Mutations in a nanobody designed against a Cytophagales glyoxalase

The target, a glyoxalase from Cytophagales (possibly one domain of it): MNQKDKWLLALRPEISTSPALNLAEEFQNSVLRPILKFQHERISALFQAHIQKRKVNLSGISLEARKDYVEAAFHKDLALRHQLIGLALALMTEKEWLAFSSDKELARRLNNLLVQRIQSTLP

The starting nanobody, numbered sequentially along the chain like the target: EVQLVESGGGQVETGGSLRLSCQASGSTLDNFRAAWFRQRPGKEREFVATIGAFTDTTTYGSSVKGRFTISRDNAKSTVYLQMNSLKPEDTAVYYCYALTSGGGSWGQGTQVTVSS

This is the structural model for those sequences.
């Protein structure tokens, strides 16, 4: 394991999780969740910058509608989507990148986790 | 399907050391969680140690922590259990377990006997 990968693993917060039932869940719990927790503030900031640029006011609608907005924005706003995905990819080790790039299920899990994390920041 | 073969078991005196190996083969192995379990005489199979598939994070059973070390050599698709400061209570059949993309697999087991 090279020095960069050692640093990338060392910066991750600990997260208490149940034993994984399959390898995709293992990746999600041991790789994706810690990385996204580490990046939480920047993920939130990118979304806030997005709604400011679009001049969107979410304060006058239900929580359910705000969550729906986040999901739609993530899938339709290519710039936002790539910025958010890039935050996660940048912090993967070589081993993790190779696993991620070869399995579409892991990409789907990352997308879902990003949406869920942004939704959790809503009042 | 992954096949697992344990080796390195045998008889050793109290205070001694053994190194168990678990060779994984079969389909192409990329990443896998590995673990060691053991079954002591008259007891149920119990957790000994595990090493994570992607981060190599290790966790140990309380009765072996500080004495046993799990490690892996990805180039050889081999997982190890270094057992130091062995006690008669460590006498058991030791089983290798691997969780891969295809699910979990168990080895046949290897006997470890620690004499007084």
């Amino acid at each position: 394991m090279n020095q960069k990968d050692k640093w990338l693993l060392a910066l991750r917060p600990e997260i208490s999780t149940s034993p994984a039932l399959n390898l995709a869940e293992e990746f999600q719990n041991s790789v994706l969740r810690p990385i996204l927790k580490f990046q939480h503030e920047r993920i939130s900031a990118l979304f806030q910058a997005h709604i400011q640029k679009r001049k969107v006011n979410l304060s006058g609608i239900s929580l359910e509608a705000r969550k729906d907005y986040v999901e739609a924005a993530f899938h339709k706003d290519l710039a936002l989507r790539h910025q958010l995905i890039g935050l996660a990819l940048a912090l993967m080790t070589e081993k993790e990148w190779l696993a991620f790039s070869s399995d579409k299920e892991l990409a789907r899990r990352l997308n879902n986790l990003l949406v869920q994390r942004i939704q959790s920041t809503l009042p | 399907e992954v096949q697992l073969v344990e080796s390195g078991g045998g008889q050793v005196e109290t205070g001694g050391s053994l190194r168990l190996s678990c060779q994984a083969s079969g389909s192409t192995l990329d990443n896998f969680r590995a673990a060691w379990f053991r079954q002591r005489p008259g007891k149920e199979r119990e957790f000994v140690a595990t090493i994570g598939a992607f981060t190599d994070t290790t966790t140990y059973g309380s009765s072996v922590k500080g004495r046993f070390t799990i490690s892996r050599d990805n180039a050889k698709s081999t997982v190890y259990l270094q057992m130091n400061s062995l006690k008669p209570e460590d006498t058991a059949v030791y089983y290798c377990y691997a969780l891969t993309s295809g699910g979990g697999s168990w080895g046949q087991g290897t006997q470890v006997t620690v004499s007084s």

Every structure and binding outcome described here was predicted by computer, and none was measured.

Mutant 1. With phenylalanine 54 changed to methionine and leucine 99 to isoleucine, the predicted interaction lost much of its strength, and the binder found no reliable position. In CDR2, Phe54 had lain against the target's Leu23, Glu26, Phe27, Val31 and Ala99, a largely hydrophobic helical patch. In CDR3, the binder's Leu99 had rested on target Asn22. Flexible methionine may have been a poor substitute for a flat ring, but either mutation could have been responsible.

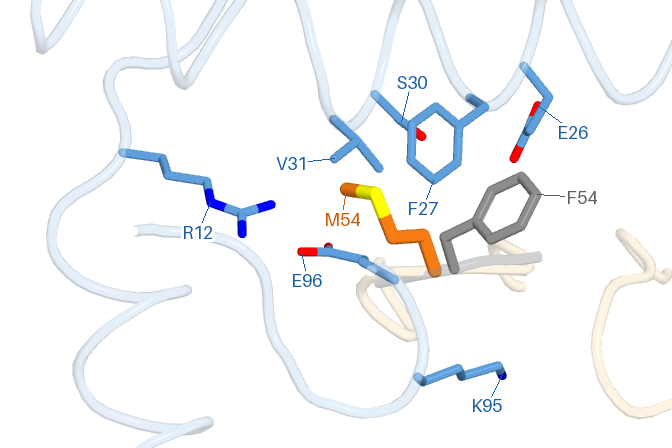
Phenylalanine 54 to methionine, overlaid on the parent's pose near target Glu26, Phe27 and Val31, with the old side chain gray, the new one orange and target residues blue. Here and below, any dashes link polar atoms that lie close in one sampled model; only those that persist from model to model count as bonds in the text.

Mutant 2. When glycine 104 was changed to lysine, the complex was predicted to form more readily. This CDR3 position had made no lasting contact, whereas the lysine just reached Leu21 in a target loop. Its long carbon chain may have offered the leucine a little nonpolar surface. This became the parent sequence.

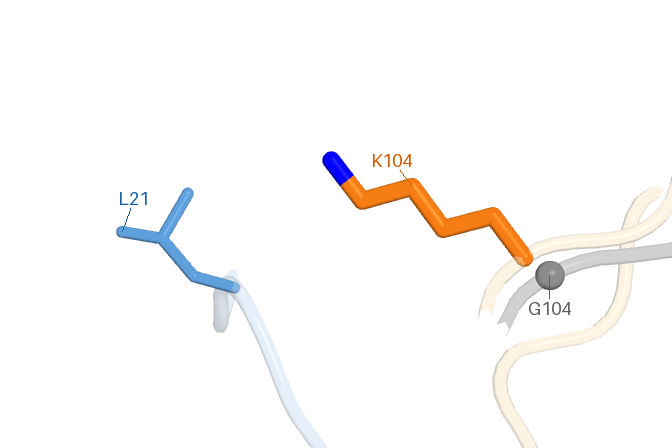
Glycine 104 to lysine, with target Leu21.

Mutant 3. Leucine 99 to valine, together with serine 101 to asparagine, weakened predicted binding. Binder Leu99 had covered target Ala20 and Asn22, while the shorter valine met Asn22 and Leu23. Position 101 only grazed Leu23 either way, and binder Ala53 stopped packing against target Glu26. The valine's shorter reach was one possible cause, and neither mutation was kept.

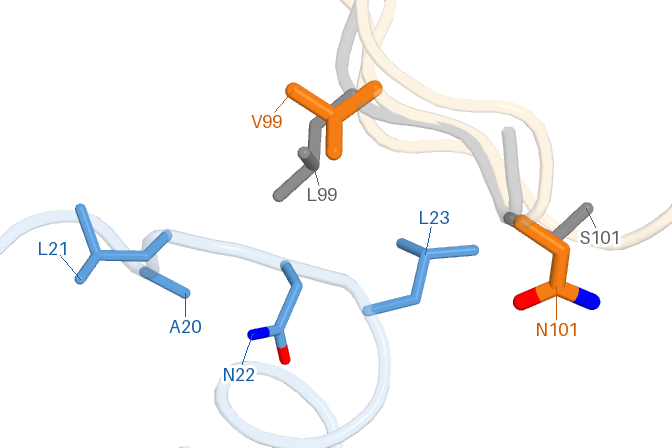
Leucine 99 to valine and serine 101 to asparagine, with target Ala20, Leu21, Asn22 and Leu23.

Mutant 4. After threonine 55 to tyrosine, the modelled interface was plausibly far less stable, with no dependable pose. The small CDR2 threonine had sat against Leu9 on a target helix, and a bulky aromatic ring probably did not fit there. Thr55 stayed.

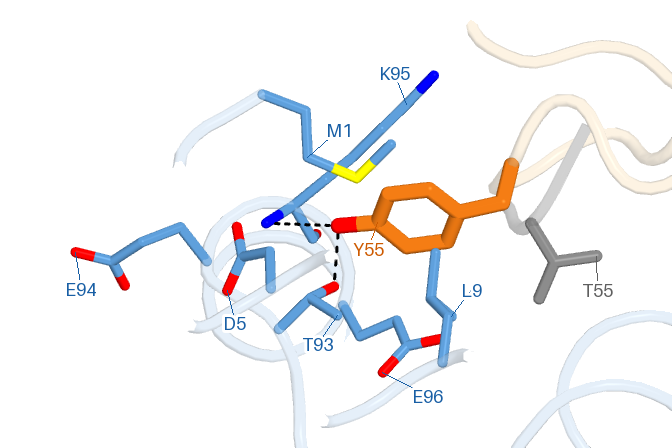
Threonine 55 to tyrosine, with target Leu9, Glu94, Lys95 and Glu96.

Mutant 5. Asparagine 31 to tryptophan, paired with threonine 58 to isoleucine, was favorable for predicted binding. In CDR1, Asn31 had only brushed the target's Leu23, Lys95 and Ala99. Tryptophan settled onto Lys95, Leu98 and Ala99, a helical surface whose nonpolar carbons suit a broad ring. Elsewhere, binder Asp56 gained a salt bridge to Lys95, Thr55 reached target Ser30, and Lys104 closed onto Leu21. Position 58 made no steady contact before or after, so tryptophan was the likelier contributor, though it was not tested alone. Both entered the parent sequence.

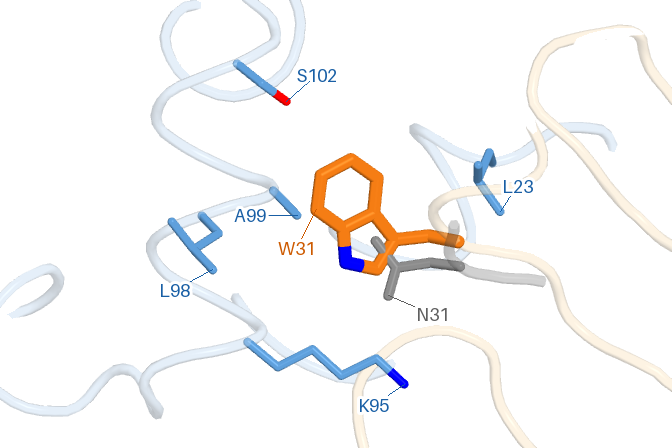
Asparagine 31 to tryptophan, with target Leu23, Lys95, Leu98 and Ala99.

Mutant 6. With arginine 33 changed to lysine and glycine 52 to leucine, the computed interaction was much weaker than the parent's, and its geometry was uncertain. Arg33, in CDR1, had both leaned on target Glu26 and formed a salt bridge with it, while Gly52, in CDR2, had scarcely reached that glutamate. Lysine kept the charge but lacked arginine's flat, multiply hydrogen-bonding tip. The two effects could not be separated, and the pair was dropped.

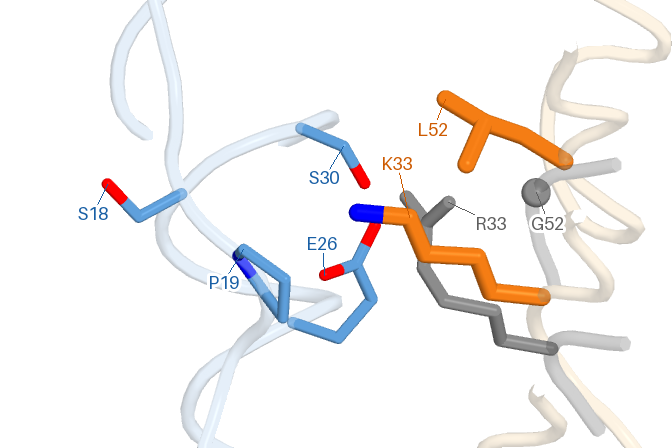
Arginine 33 to lysine and glycine 52 to leucine, with target Pro19, Glu26 and Ser30.

Mutant 7. When arginine 33 to lysine was combined with phenylalanine 54 to threonine, the complex was expected to form far less readily. No trustworthy arrangement emerged. The mutant altered the salt bridge partner of target Glu26 and also left a small, polar side chain facing the hydrophobic patch. Either might have sufficed, and the parent sequence stood.

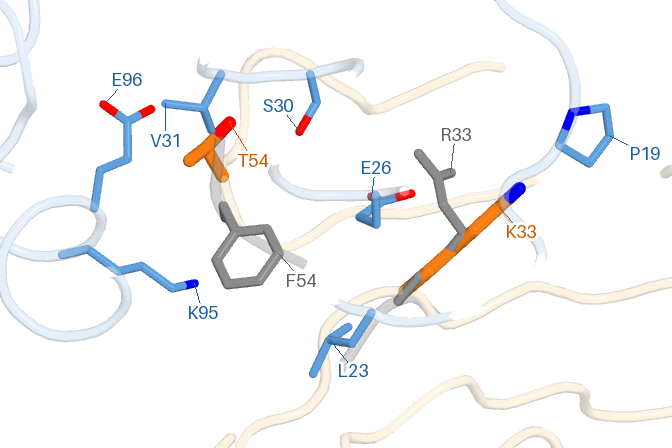
Phenylalanine 54 to threonine and arginine 33 to lysine, overlaid on the parent's pose near target Leu23, Glu26 and Val31.

Mutant 8. Glycine 52 to leucine, on its own, greatly weakened predicted binding and left the binder without a clear placement. The glycine's faint contact with target Glu26 did not explain so large a loss. The mutation was not kept, and it showed that mutant 6 could not be blamed simply on its lysine.

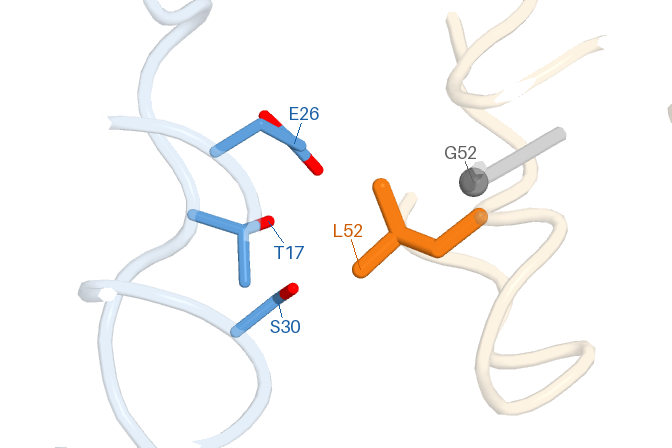
Glycine 52 to leucine, with target Thr17, Glu26 and Ser30.

Mutant 9. After phenylalanine 54 to leucine and threonine 100 to valine, the computed interface was plausibly much less stable, and the pose was unresolved. Thr100, in CDR3, had only skimmed target Leu23, so suspicion fell mainly on position 54. Leucine preserved the hydrophobic character but perhaps covered too little of the patch. Both mutations were discarded.

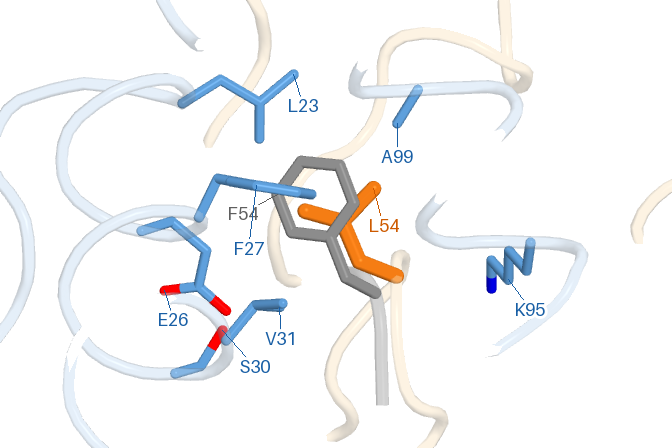
Phenylalanine 54 to leucine, overlaid on the parent's pose near target Leu23, Phe27, Val31 and Ala99.

Mutant 10. Leucine 99 to tyrosine, with threonine 100 to leucine, was strongly unfavorable for predicted binding, giving no credible docking. The binder's Leu99 had fitted against target Ala20 and Asn22, with Thr100 at the edge of Leu23. Enlarging two neighbors at once may have crowded this stretch of the target. The parent sequence was unchanged.

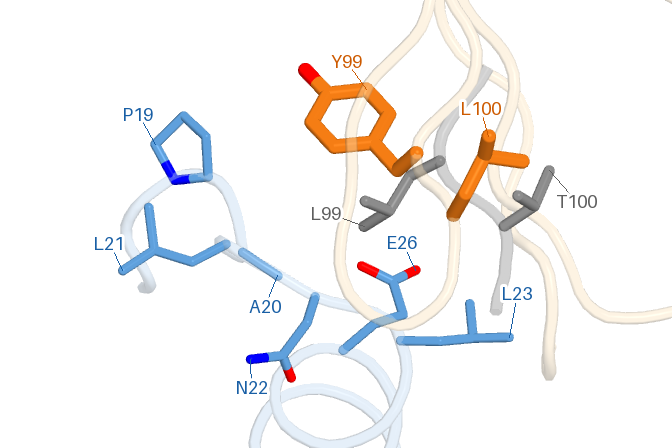
Leucine 99 to tyrosine and threonine 100 to leucine, overlaid on the parent's pose near target Ala20, Asn22 and Leu23.

Mutant 11. With arginine 33 changed to glycine, the modelled interaction lost a great deal of strength, and the binder had no settled position. This single mutation removed the side chain that had supplied both packing and a countercharge to target Glu26. It was the most direct evidence that the arginine anchored the complex, and Arg33 was retained.

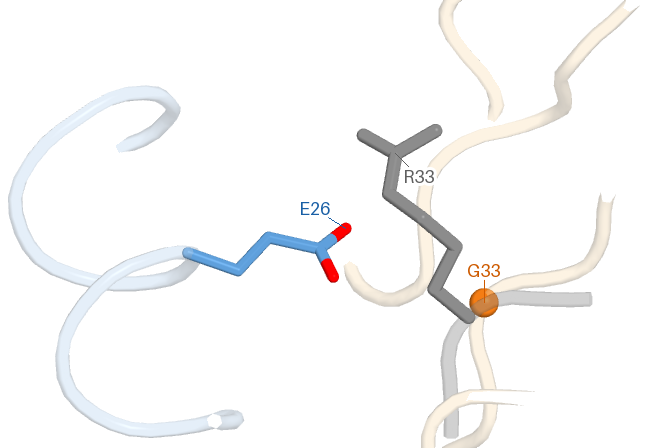
Arginine 33 to glycine, with target Glu26.

Mutant 12. When phenylalanine 54 became glutamine and threonine 100 became valine, the complex was predicted to form much less readily, with no well-defined pose. A polar amide was presumably a poor partner for the target's Leu23, Phe27 and Val31, although the valine beside Leu23 again complicated the reading. Neither was adopted.

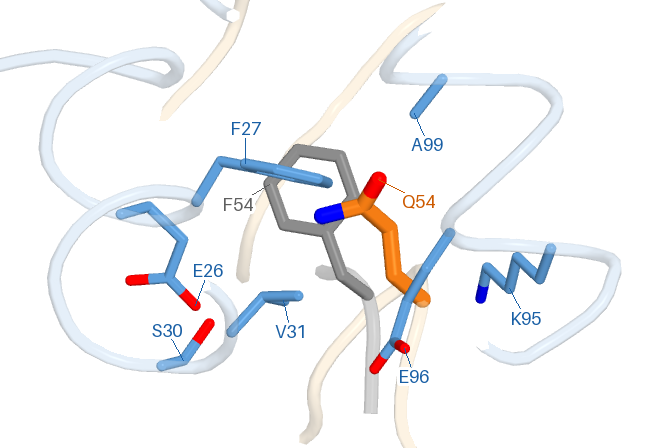
Phenylalanine 54 to glutamine, overlaid on the parent's pose near target Glu26, Phe27, Val31 and Ala99.

Mutant 13. Aspartate 30 to arginine, together with glycine 52 to leucine, improved predicted binding. Leu52 now pressed against target Glu26, while Ala53 gave up its packing there. Binder Arg33 added a hydrogen bond to the backbone of target Ala20, and binder Leu99 left Ala20 and picked up Leu21 and Leu23. Only the charge reversal at CDR1 position 30 distinguished this mutant from mutant 8, yet neither aspartate nor arginine held a contact with the target. The leucine therefore seemed to depend on Arg30, for reasons the contacts did not reveal. The pair joined the parent sequence.

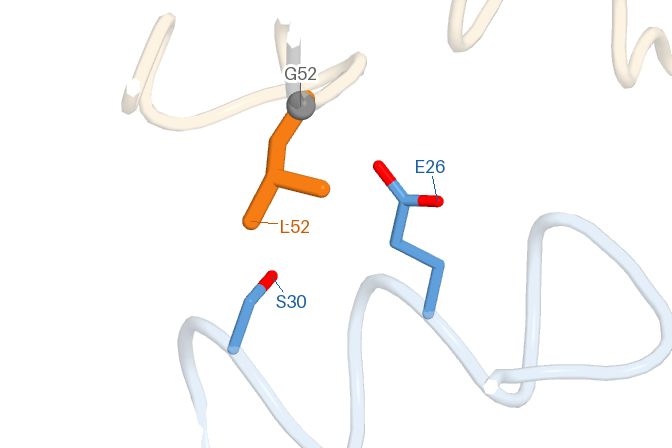
Glycine 52 to leucine, with target Glu26 and Ser30.

Mutant 14. After alanine 53 to asparagine, the predicted interface was plausibly far less stable, and no convincing pose remained. In CDR2, Ala53 had made backbone hydrogen bonds with the target's Glu26 and Lys95. Such bonds require a close approach, which the larger side chain may have prevented. The alanine stayed.

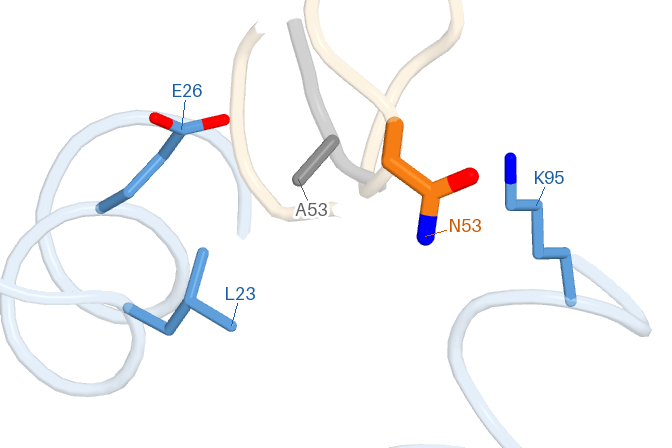
Alanine 53 to asparagine, overlaid on the parent's pose near target Leu23, Glu26 and Lys95.

Mutant 15. Threonine 28 to asparagine, with glycine 102 to serine, was roughly neutral for predicted binding. Neither the CDR1 position nor the CDR3 position engaged the target steadily, before or after, which probably explained the tolerance. The parent sequence was kept.

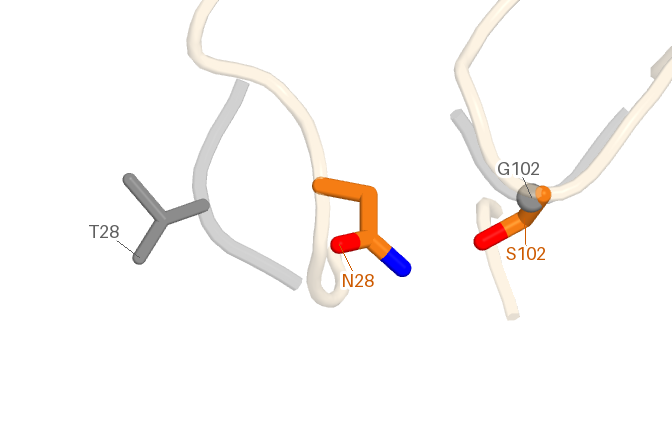
Threonine 28 to asparagine and glycine 102 to serine, with the parent overlaid on the mutant's pose and no target residue close enough to draw.

Mutant 16. With serine 101 changed to histidine and glycine 102 to serine, the computed interaction kept about the parent's strength. Histidine, like the serine before it, made only glancing contact with target Leu23, and position 102 stayed clear. The added ring apparently found little to grip, and neither mutation was carried forward.

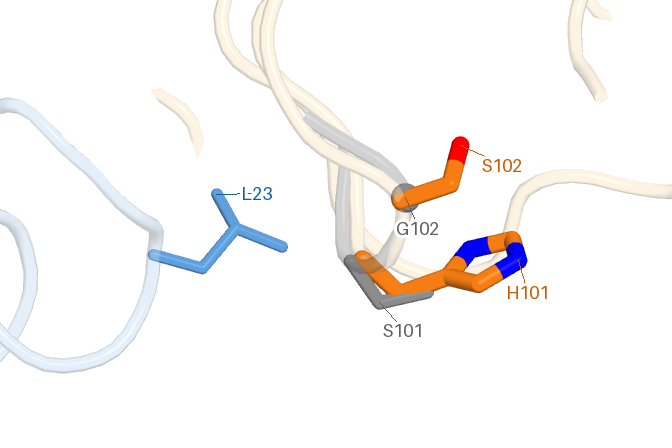
Serine 101 to histidine and glycine 102 to serine, with target Leu23.

Mutant 17. When glycine 102 to serine was made alone, the complex was expected to form about as readily as before. The position again had no persistent partner, which suggested that it had not been masking an effect in the previous two mutants. Gly102 remained.

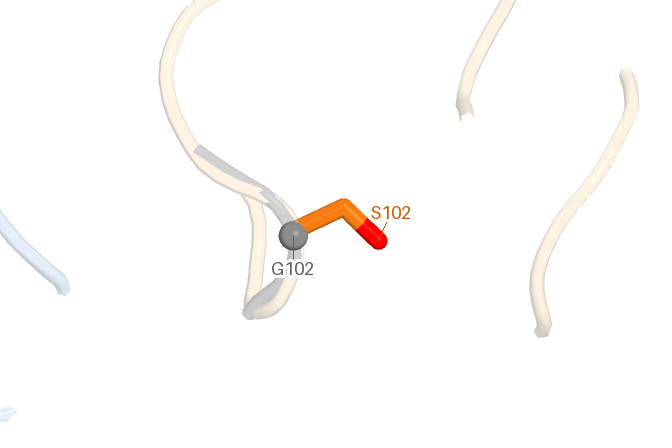
Glycine 102 to serine, with no target residue near enough to be shown.

Mutant 18. Tryptophan 31 to asparagine and lysine 104 to glycine, both returns to the starting residues, weakened predicted binding. Firm packing on the target's Lys95, Leu98 and Ala99 gave way to light touches on Leu23, Lys95 and Ala99, and binder positions 104 and 99 both lost target Leu21. Binder Arg33 traded its backbone hydrogen bond at target Ala20 for bonds at Thr17 and Ser18, and Leu52 also reached Thr17. These new contacts apparently did not make up for the lost packing, so Trp31 and Lys104 were kept.

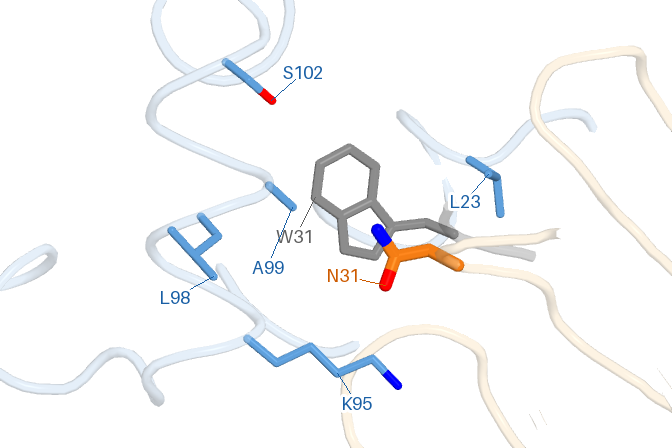
Tryptophan 31 to asparagine, with target Leu23, Lys95, Leu98 and Ala99.

The best design was mutant 13, carrying Arg30, Trp31, Leu52, Ile58 and Lys104. Its interface was modelled with confidence, and it was predicted to bind far better than the starting nanobody.

Its sequence was: EVQLVESGGGQVETGGSLRLSCQASGSTLRWFRAAWFRQRPGKEREFVATILAFTDTITYGSSVKGRFTISRDNAKSTVYLQMNSLKPEDTAVYYCYALTSGGKSWGQGTQVTVSS

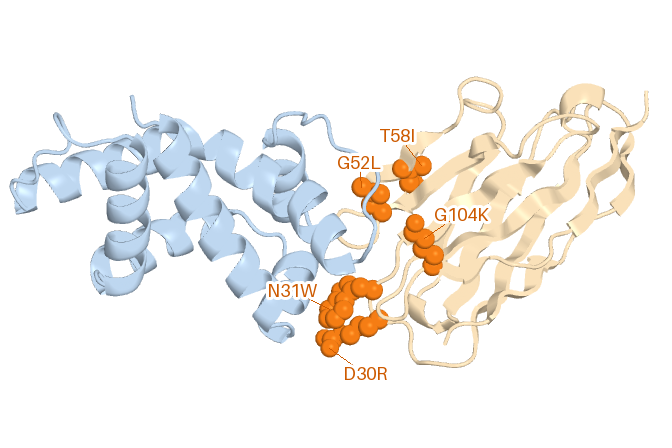
The final complex, with the target pale blue, the binder pale orange and the side chains that differ from the start as orange spheres.

The predictions favored a binder built around the target's Glu26 and Lys95. Glu26 took a salt bridge from Arg33 and packing from Leu52, the latter favored only in company with Arg30. Lys95 paired with the acidic Asp56, though it also lay near the like-charged framework residue Arg72. A small residue, Ala53, made backbone hydrogen bonds with both Glu26 and Lys95.

Around those polar contacts, the models favored broad aromatic side chains: Phe54 on the target's Leu23, Glu26, Phe27 and Ala99, and Trp31 on its Lys95, Leu98 and Ala99. A compact Thr55 suited target Leu9 and Ser30. The target's stretch from Leu21 to Leu23 was served by the binder's medium-sized, hydrophobic Leu99, with the long Lys104 also on Leu21.

The predictions argued against removing the Arg33 side chain, enlarging Ala53 or Thr55, and introducing Leu52 alone. Every replacement of the binder's Phe54 or Leu99 also fared worse, though each came with a second mutation. The changes at binder positions 28 and 102, and histidine at 101, made little predicted difference.